An aspartate beside a patch of leucine and valine marks the site on this target, an Amycolatopsis protein containing a mycothiol-dependent maleylpyruvate isomerase metal-binding domain.

Target sequence: MTPVHGVGFADGTRLLEGSIVYALVVLTDISDADLERSTPCSEWNLRELLWHVNESMADLHEGIVTGGVELFEVVRGATVPAPMRMAEPRGTAQVLASRLLSVVSMRGSSPSVSIGDRPLDGGVAASVGAIEVAAHAWDISHACGHNLDVPKQLARDLLELSHDVIPEPHRSPFFAPPVKVGPSASETDKFVAFLGRMPG

Starting 76-residue helical minibinder: MATEEEQLKNQARYALTAELTEEIVKIYPILTEEEKEKLNEAERNVILAKAEKNDEELDKRIEELKKLIEEIKESK

In silico complex, binder last:
Amino acid sequence: MTPVHGVGFADGTRLLEGSIVYALVVLTDISDADLERSTPCSEWNLRELLWHVNESMADLHEGIVTGGVELFEVVRGATVPAPMRMAEPRGTAQVLASRLLSVVSMRGSSPSVSIGDRPLDGGVAASVGAIEVAAHAWDISHACGHNLDVPKQLARDLLELSHDVIPEPHRSPFFAPPVKVGPSASETDKFVAFLGRMPG
Amino acid sequence: MATEEEQLKNQARYALTAELTEEIVKIYPILTEEEKEKLNEAERNVILAKAEKNDEELDKRIEELKKLIEEIKESK
């Protein structure tokens, strides 16, 4: 029996799909009253964090689409109108997440649509996206007091992947130092603590 | 492994759910709190069916969400 390899960039798309589903569940639990709450991201209240997440998901969708997705998806990649994005950050997040999920869930074909254009490394982009989306969904849930954990296996896989995405020499100043957790810490707590968040 | 046809059906399902969410965003300012709660539950059911990759349940929940949105819009 051969050893099973751990999680790497080749798993990025699968993990991004899981992260988007987690984010969608989290988004159904927030309300307009929550938008001014502070978040674990000290730079942003919840409204501002949602704008950041929306920009990140839109950028990731565009990167995946230009990296060789099916042509009919390009037409459907048209964005949520700017007035809607400004007025309804939660609803915009749900639309953008659903559109990104559509592209990610159905990738099974070869990338690249032209010889003159170099494809984005989809596995790396998806891996960064998987970690960012899950981490910010956790921030959102905990800012609102809902404390919905990342699914156990997803959190375990994302933690393993994070060691490749966040190499120690370049961690500071982009991430706070990892937070120590006890041996009984949940897989979610281990994951977010590695990213510099205070679990709980 | 999903066939090309199955992949296109799944893409259409996910695209439709995004379209329905866009409709909710457009009408959100005129929704009552009861309507918001009903729509949130219907959206959650769609999302959970996606997570479980249960196509039959997903189609059912999408249709329920679509009907709920139509009913609310007609009541206005």
């Amino acid at each position: 029996m051969t050893p099973v390899h751990g999680v790497g960039f080749a798993d990025g798309t699968r993990l991004l799909e899981g992260s988007i589903v987690y984010a969608l569940v989290v988004l159904t639990d927030i309300s307009d009253a929550d938008l001014e709450r502070s978040t674990p991201c000290s730079e942003w209240n919840l409204r501002e964090l949602l704008w950041h997440v929306n920009e990140s998901m839109a950028d990731l969708h565009e990167g995946i689409v230009t990296g060789g997705v099916e042509l009919f998806e390009v037409v459907r990649g048209a964005t949520v109108p700017a007035p809607m994005r400004m007025a309804e950050p939660r609803g915009t997040a749900q639309v953008l997440a659903s559109r990104l999920l559509s592209v990610v869930s159905m990738r099974g074909s070869s990338p690249s649509v032209s010889i003159g254009d170099r494809p984005l490394d989809g596995g790396v982009a998806a891996s960064v996206g998987a970690i960012e989306v899950a981490a910010h969904a956790w921030d959102i849930s905990h800012a609102c007091g809902h404390n919905l954990d990342v699914p156990k296996q997803l959190a375990r896989d994302l933690l393993e992947l994070s060691h490749d995405v966040i190499p120690e020499p370049h961690r500071s100043p982009f991430f706070a130092p990892p937070v120590k957790v006890g041996p009984s810490a949940s897989e979610t707590d281990k994951f977010v603590a590695f990213l510099g968040r205070m679990p709980g | 492994m999903a066939t090309e046809e199955e992949q296109l059906k799944n893409q259409a399902r996910y695209a439709l759910t995004a379209e329905l969410t866009e409709e909710i965003v457009k009408i959100y300012p005129i929704l009552t709190e009861e309507e918001k709660e009903k729509l949130n539950e219907a959206e959650r059911n769609v999302i959970l069916a996606k997570a479980e990759k249960n196509d039959e349940e997903l189609d059912k929940r999408i249709e329920e969400l679509k009907k709920l949105i139509e009913e609310i819009k007609e009541s206005k």

All structures and binding effects here are computed, and only experiments could confirm them. Each trial makes replacements in the binder and is compared with the reference, the best design so far.

## Trial 1

Q: Binder Thr21 rests against target Gln94 and Val95. If you tried threonine 21 to glutamate, what would you anticipate?

A: A large predicted improvement, and this becomes the reference. Glu21 keeps both contacts, while binder Asn40 gains a hydrogen bond to target Arg90. The longer side chain may seat the binder better.

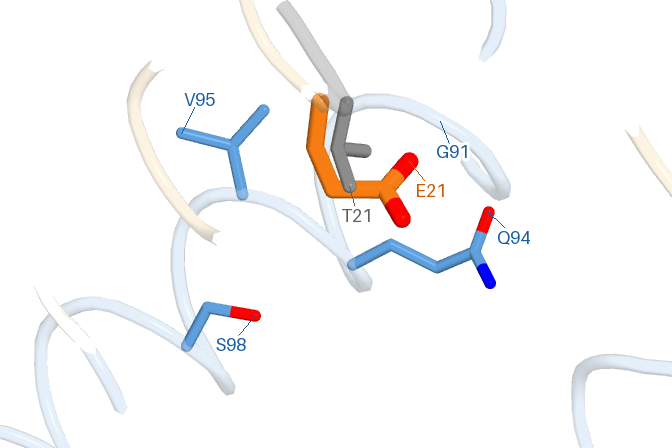
Threonine 21 (gray) to glutamate (orange), with target Gln94, Val95 and Ser98 in blue. Each close-up shows one of several predicted models, with close polar atoms joined by dashes; a bond that most other predictions lack is treated as absent in the text.

## Trial 2

Q: Binder Arg44 hydrogen-bonds to the target's Thr28 backbone and forms a salt bridge with Asp29. Does arginine 44 to histidine improve binding?

A: No, predicted binding is far worse, with no reliable placement. Histidine, shorter and mostly neutral, probably cannot keep the bridge.

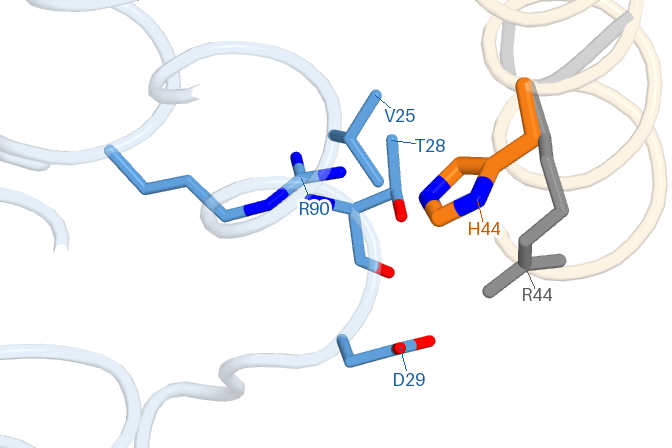
Arginine 44 to histidine, overlaid on the reference near target Thr28 and Asp29.

## Trial 3

Q: Binder Gln11 touches target Ser102 and Met106, and Arg44 pairs with target Asp29. Do glutamine 11 to phenylalanine and arginine 44 to asparagine strengthen or weaken binding?

A: They are predicted to weaken it greatly, leaving the pose uncertain. Losing arginine's charge could suffice, though phenylalanine may contribute.

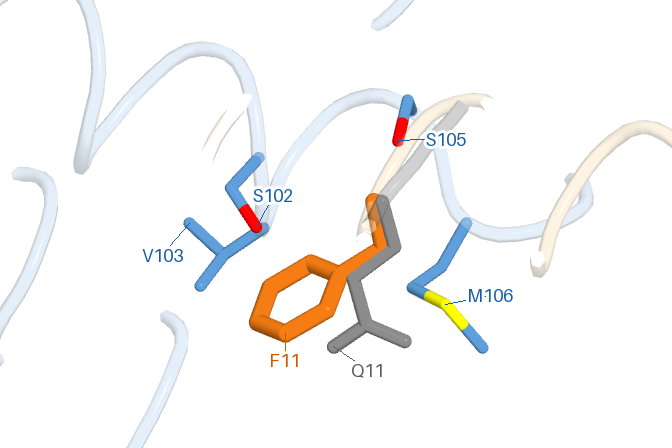
Glutamine 11 to phenylalanine, overlaid on the reference near target Ser102 and Met106.

## Trial 4

Q: Binder Gln7 and Gln11 lean on target Met106, and Gln11's backbone bonds to target Ser102. What would you expect from glutamine 7 to lysine with glutamine 11 to histidine?

A: A predicted improvement, and both are carried forward. The old contacts persist, His11 adds hydrogen bonds to target Ser102, and binder Glu21 gains one to target Ser98. Histidine's ring plausibly suits the serine, but neither replacement is tested alone.

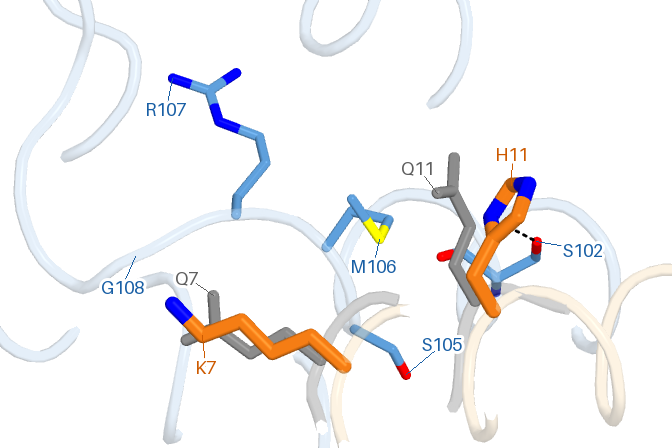
Glutamine 7 to lysine and glutamine 11 to histidine, near target Ser102 and Met106.

## Trial 5

Q: Binder Arg44 holds target Thr28 and Asp29, while binder Lys50 pairs with target Glu17 and lies against Val21 and Leu101. Do arginine 44 to glutamine and lysine 50 to proline help?

A: No, modelled binding is much worse, and no dependable complex emerges. Both bridging charges go, and proline may distort the second helix.

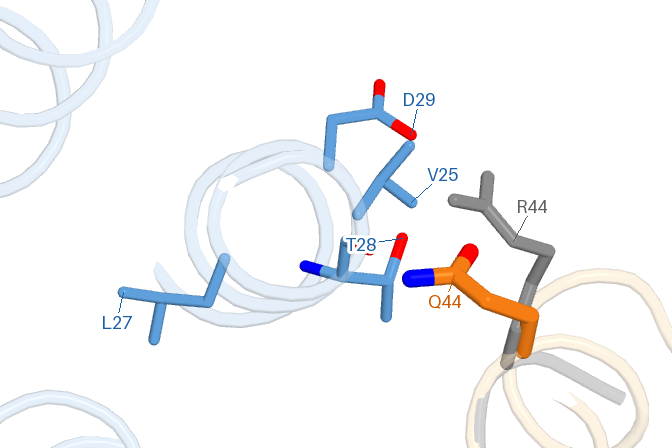
Arginine 44 to glutamine, overlaid on the reference near target Thr28 and Asp29.

## Trial 6

Q: Is arginine 44 to tyrosine, replacing the partner of target Thr28 and Asp29, predicted to strengthen or weaken binding?

A: Predicted to weaken it sharply, with the placement unresolved. Bulk and a hydroxyl apparently cannot stand in for a positive charge.

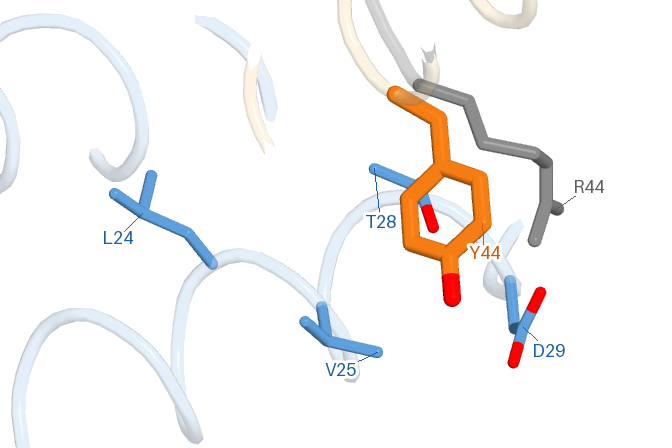
Arginine 44 to tyrosine, overlaid on the reference near target Thr28 and Asp29.

## Trial 7

Q: Binder Ala18 nestles against target Ser98 and Arg99, while binder Tyr28 hydrogen-bonds to target Asp32 and touches Glu88. What would you anticipate from alanine 18 to glycine with tyrosine 28 to aspartate?

A: A steep predicted decline. Both positions now only graze the target, and binder His11 loses a bond to the target's Ser102 backbone. Glycine may loosen the helix, and aspartate probably repels the acidic neighbours.

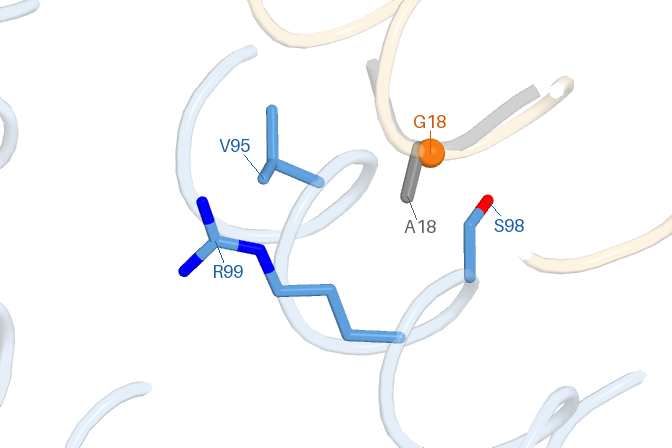
Alanine 18 to glycine, near target Val95, Ser98 and Arg99.

## Trial 8

Q: Does alanine 18 to glutamine, enlarging the residue against target Ser98 and Arg99, make the binder stick better?

A: No, computed binding is far worse, without a trustworthy pose. There is probably too little room for glutamine.

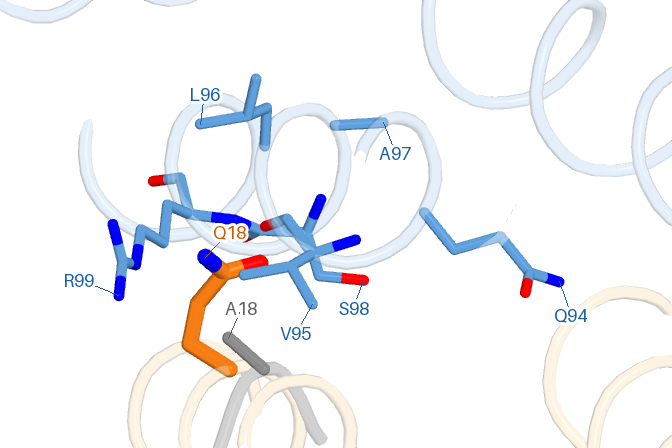
Alanine 18 to glutamine, overlaid on the reference near target Val95, Ser98 and Arg99.

## Trial 9

Q: Binder Arg44 bridges to target Asp29, and binder Ile47 covers target Leu24 and Val25. Do arginine 44 to leucine and isoleucine 47 to glutamine strengthen or weaken binding?

A: They are predicted to weaken it severely, and docking becomes uncertain. A nonpolar residue facing an acid and a polar one facing hydrocarbons both look mismatched.

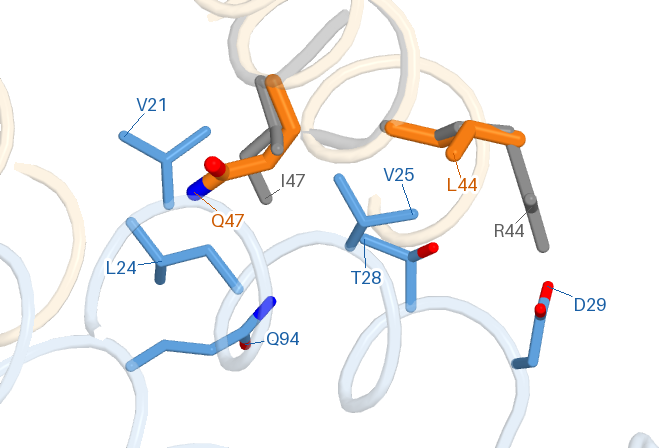
Arginine 44 to leucine and isoleucine 47 to glutamine, overlaid on the reference near target Leu24, Val25 and Asp29.

## Trial 10

Q: Binder His11 bonds to target Ser102, and binder Glu22 forms a salt bridge with target Arg99. What would follow from histidine 11 to glutamine with glutamate 22 to tryptophan?

A: A large predicted decline, with no convincing arrangement. Earlier references accommodate Gln11, so suspicion falls mainly on trading the salt bridge for a bulky ring.

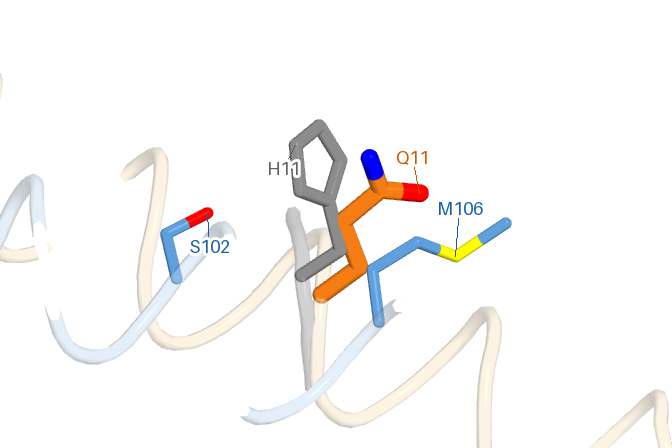
Histidine 11 to glutamine, near target Ser102 and Met106.

## Trial 11

Q: Binder Tyr28 meets target Asp32 and Glu88, whereas binder Glu43 only brushes target Arg90 and Gln94. Do tyrosine 28 to asparagine and glutamate 43 to methionine improve binding?

A: No, predicted binding is much worse and the pose is doubtful. Asparagine may lack tyrosine's reach, although removing a negative charge near Arg90 could also matter.

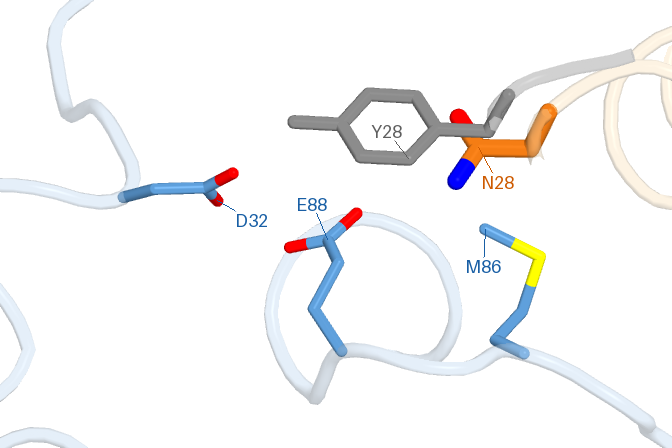
Tyrosine 28 to asparagine, near target Asp32, Met86 and Glu88.

## Trial 12

Q: Binder Val46 and Ile72, in the second and third helices, have no lasting target contact. Do valine 46 to isoleucine and isoleucine 72 to valine strengthen or weaken binding?

A: They are predicted to strengthen it, and both join the reference. Neither new residue steadily touches the target, so contacts do not explain the gain.

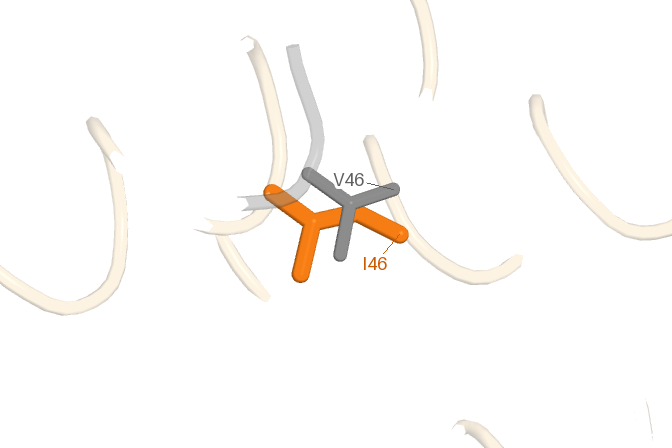
Valine 46 to isoleucine, with no target residue close enough to draw.

## Trial 13

Q: Binder Ile47 sits on target Leu24 and Val25. If you tried isoleucine 47 to alanine, what would you anticipate?

A: Essentially no predicted change, so the reference keeps isoleucine. Alanine retains both contacts. Binder Leu48 now touches target Val25 and binder Glu43 pairs with target Arg90, but binder Glu33 approaches the like-charged target Asp32. These effects may cancel.

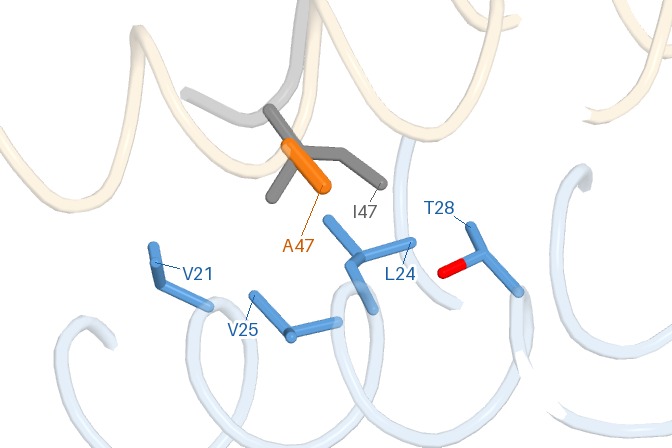
Isoleucine 47 to alanine, near target Leu24 and Val25.

## Trial 14

Q: Binder Ala18 touches target Ser98 and Arg99, and binder Ile47 touches target Leu24 and Val25. Does alanine 18 to glycine with isoleucine 47 to alanine help?

A: No, computed binding is far worse, with no secure placement. Since Ala47 alone is tolerated, glycine or the combination is the likely cause.

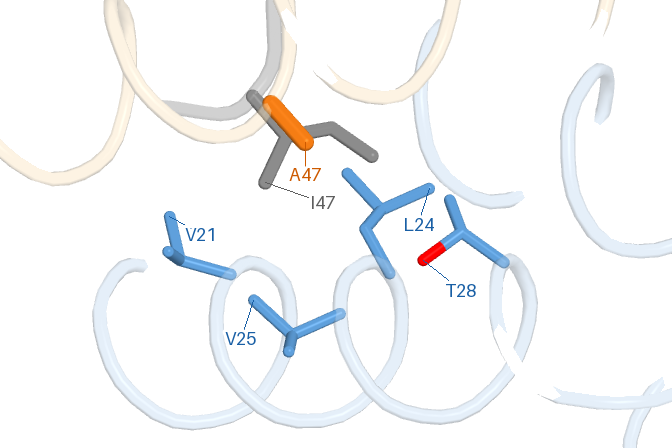
Isoleucine 47 to alanine, overlaid on the reference near target Leu24 and Val25.

## Trial 15

Q: Binder Ala18 meets target Ser98 and Arg99, while binder Lys26 has no steady partner. Do alanine 18 to glycine and lysine 26 to glutamate strengthen or weaken binding?

A: They are predicted to weaken it greatly, leaving the complex undefined. Losing alanine's methyl group seems likelier to blame than the charge reversal.

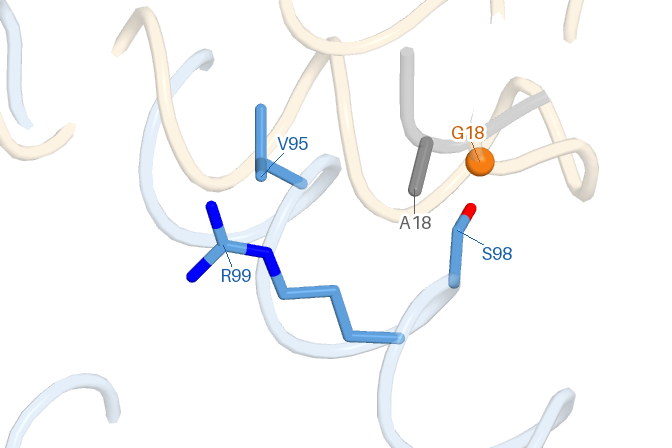
Alanine 18 to glycine, overlaid on the reference near target Ser98 and Arg99.

## Trial 16

Q: Binder Glu4 lacks a regular contact, while binder Asn40 hydrogen-bonds to the target's Thr28 backbone and Arg90. What would you expect from glutamate 4 to serine with asparagine 40 to methionine?

A: A large predicted decline. Ser4 stays unengaged, Met40 merely rests on Arg90, the binder shifts, and its Tyr28 loses the bond to target Asp32. Methionine's lack of an amide probably removes an anchor.

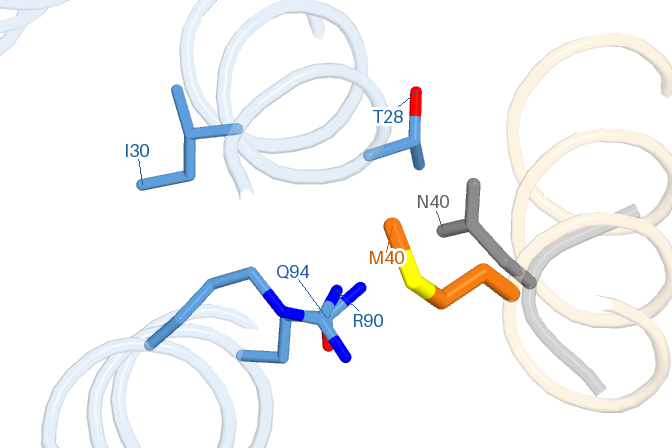
Asparagine 40 to methionine, near target Thr28 and Arg90.

## Trial 17

Q: Binder Ala18 lies against target Ser98 and Arg99, while its neighbour Glu19 makes no consistent contact. Do alanine 18 to glycine and glutamate 19 to aspartate improve binding?

A: No, modelled binding is far worse, and no reliable pose appears. Both new residues favor helices less, which may compound the lost packing.

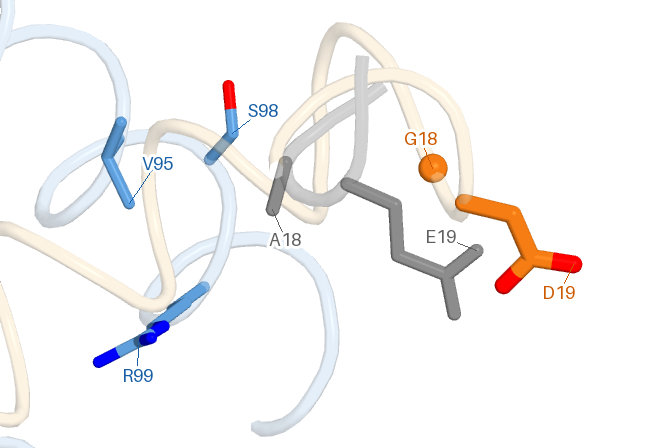
Alanine 18 to glycine and glutamate 19 to aspartate, overlaid on the reference near target Ser98 and Arg99.

## What the target wants

The best design comes from trial 12: MATEEEKLKNHARYALTAELEEEIVKIYPILTEEEKEKLNEAERNIILAKAEKNDEELDKRIEELKKLIEEVKESK

It carries Lys7, His11, Glu21, Ile46 and Val72, and is predicted to bind far better than the start, through a confidently modelled interface.

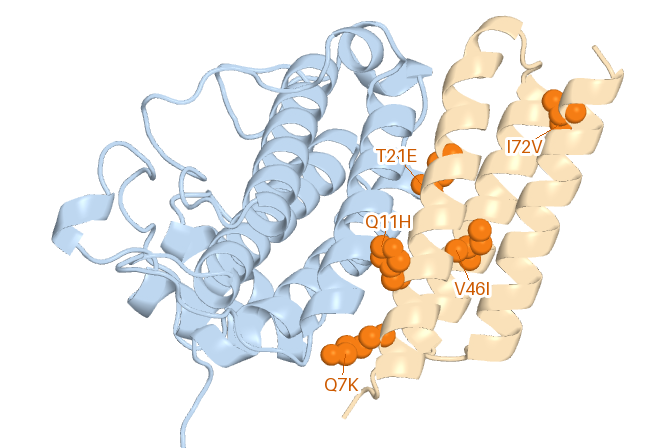
The final complex, with the target pale blue, the binder pale orange and changed side chains as orange spheres.

On the binder's first helix, the predictions favor a hydrogen-bonding His11 at target Ser102, together with Lys7 at target Met106, and a small Ala18 against target Ser98. Further along they favor Glu21 by target Gln94, Val95 and Ser98, an acidic Glu22 opposite target Arg99, and a long, hydroxyl-bearing Tyr28 reaching target Asp32.

On the second helix, they favor Asn40's amide between target Thr28 and Arg90, and Arg44's positive charge at target Asp29. Position 47 accepts either isoleucine or alanine over target Leu24 and Val25.

Several of these preferences rest on paired replacements. The most consistent warnings are against replacing binder Arg44, and against either enlarging Ala18 or reducing it to glycine.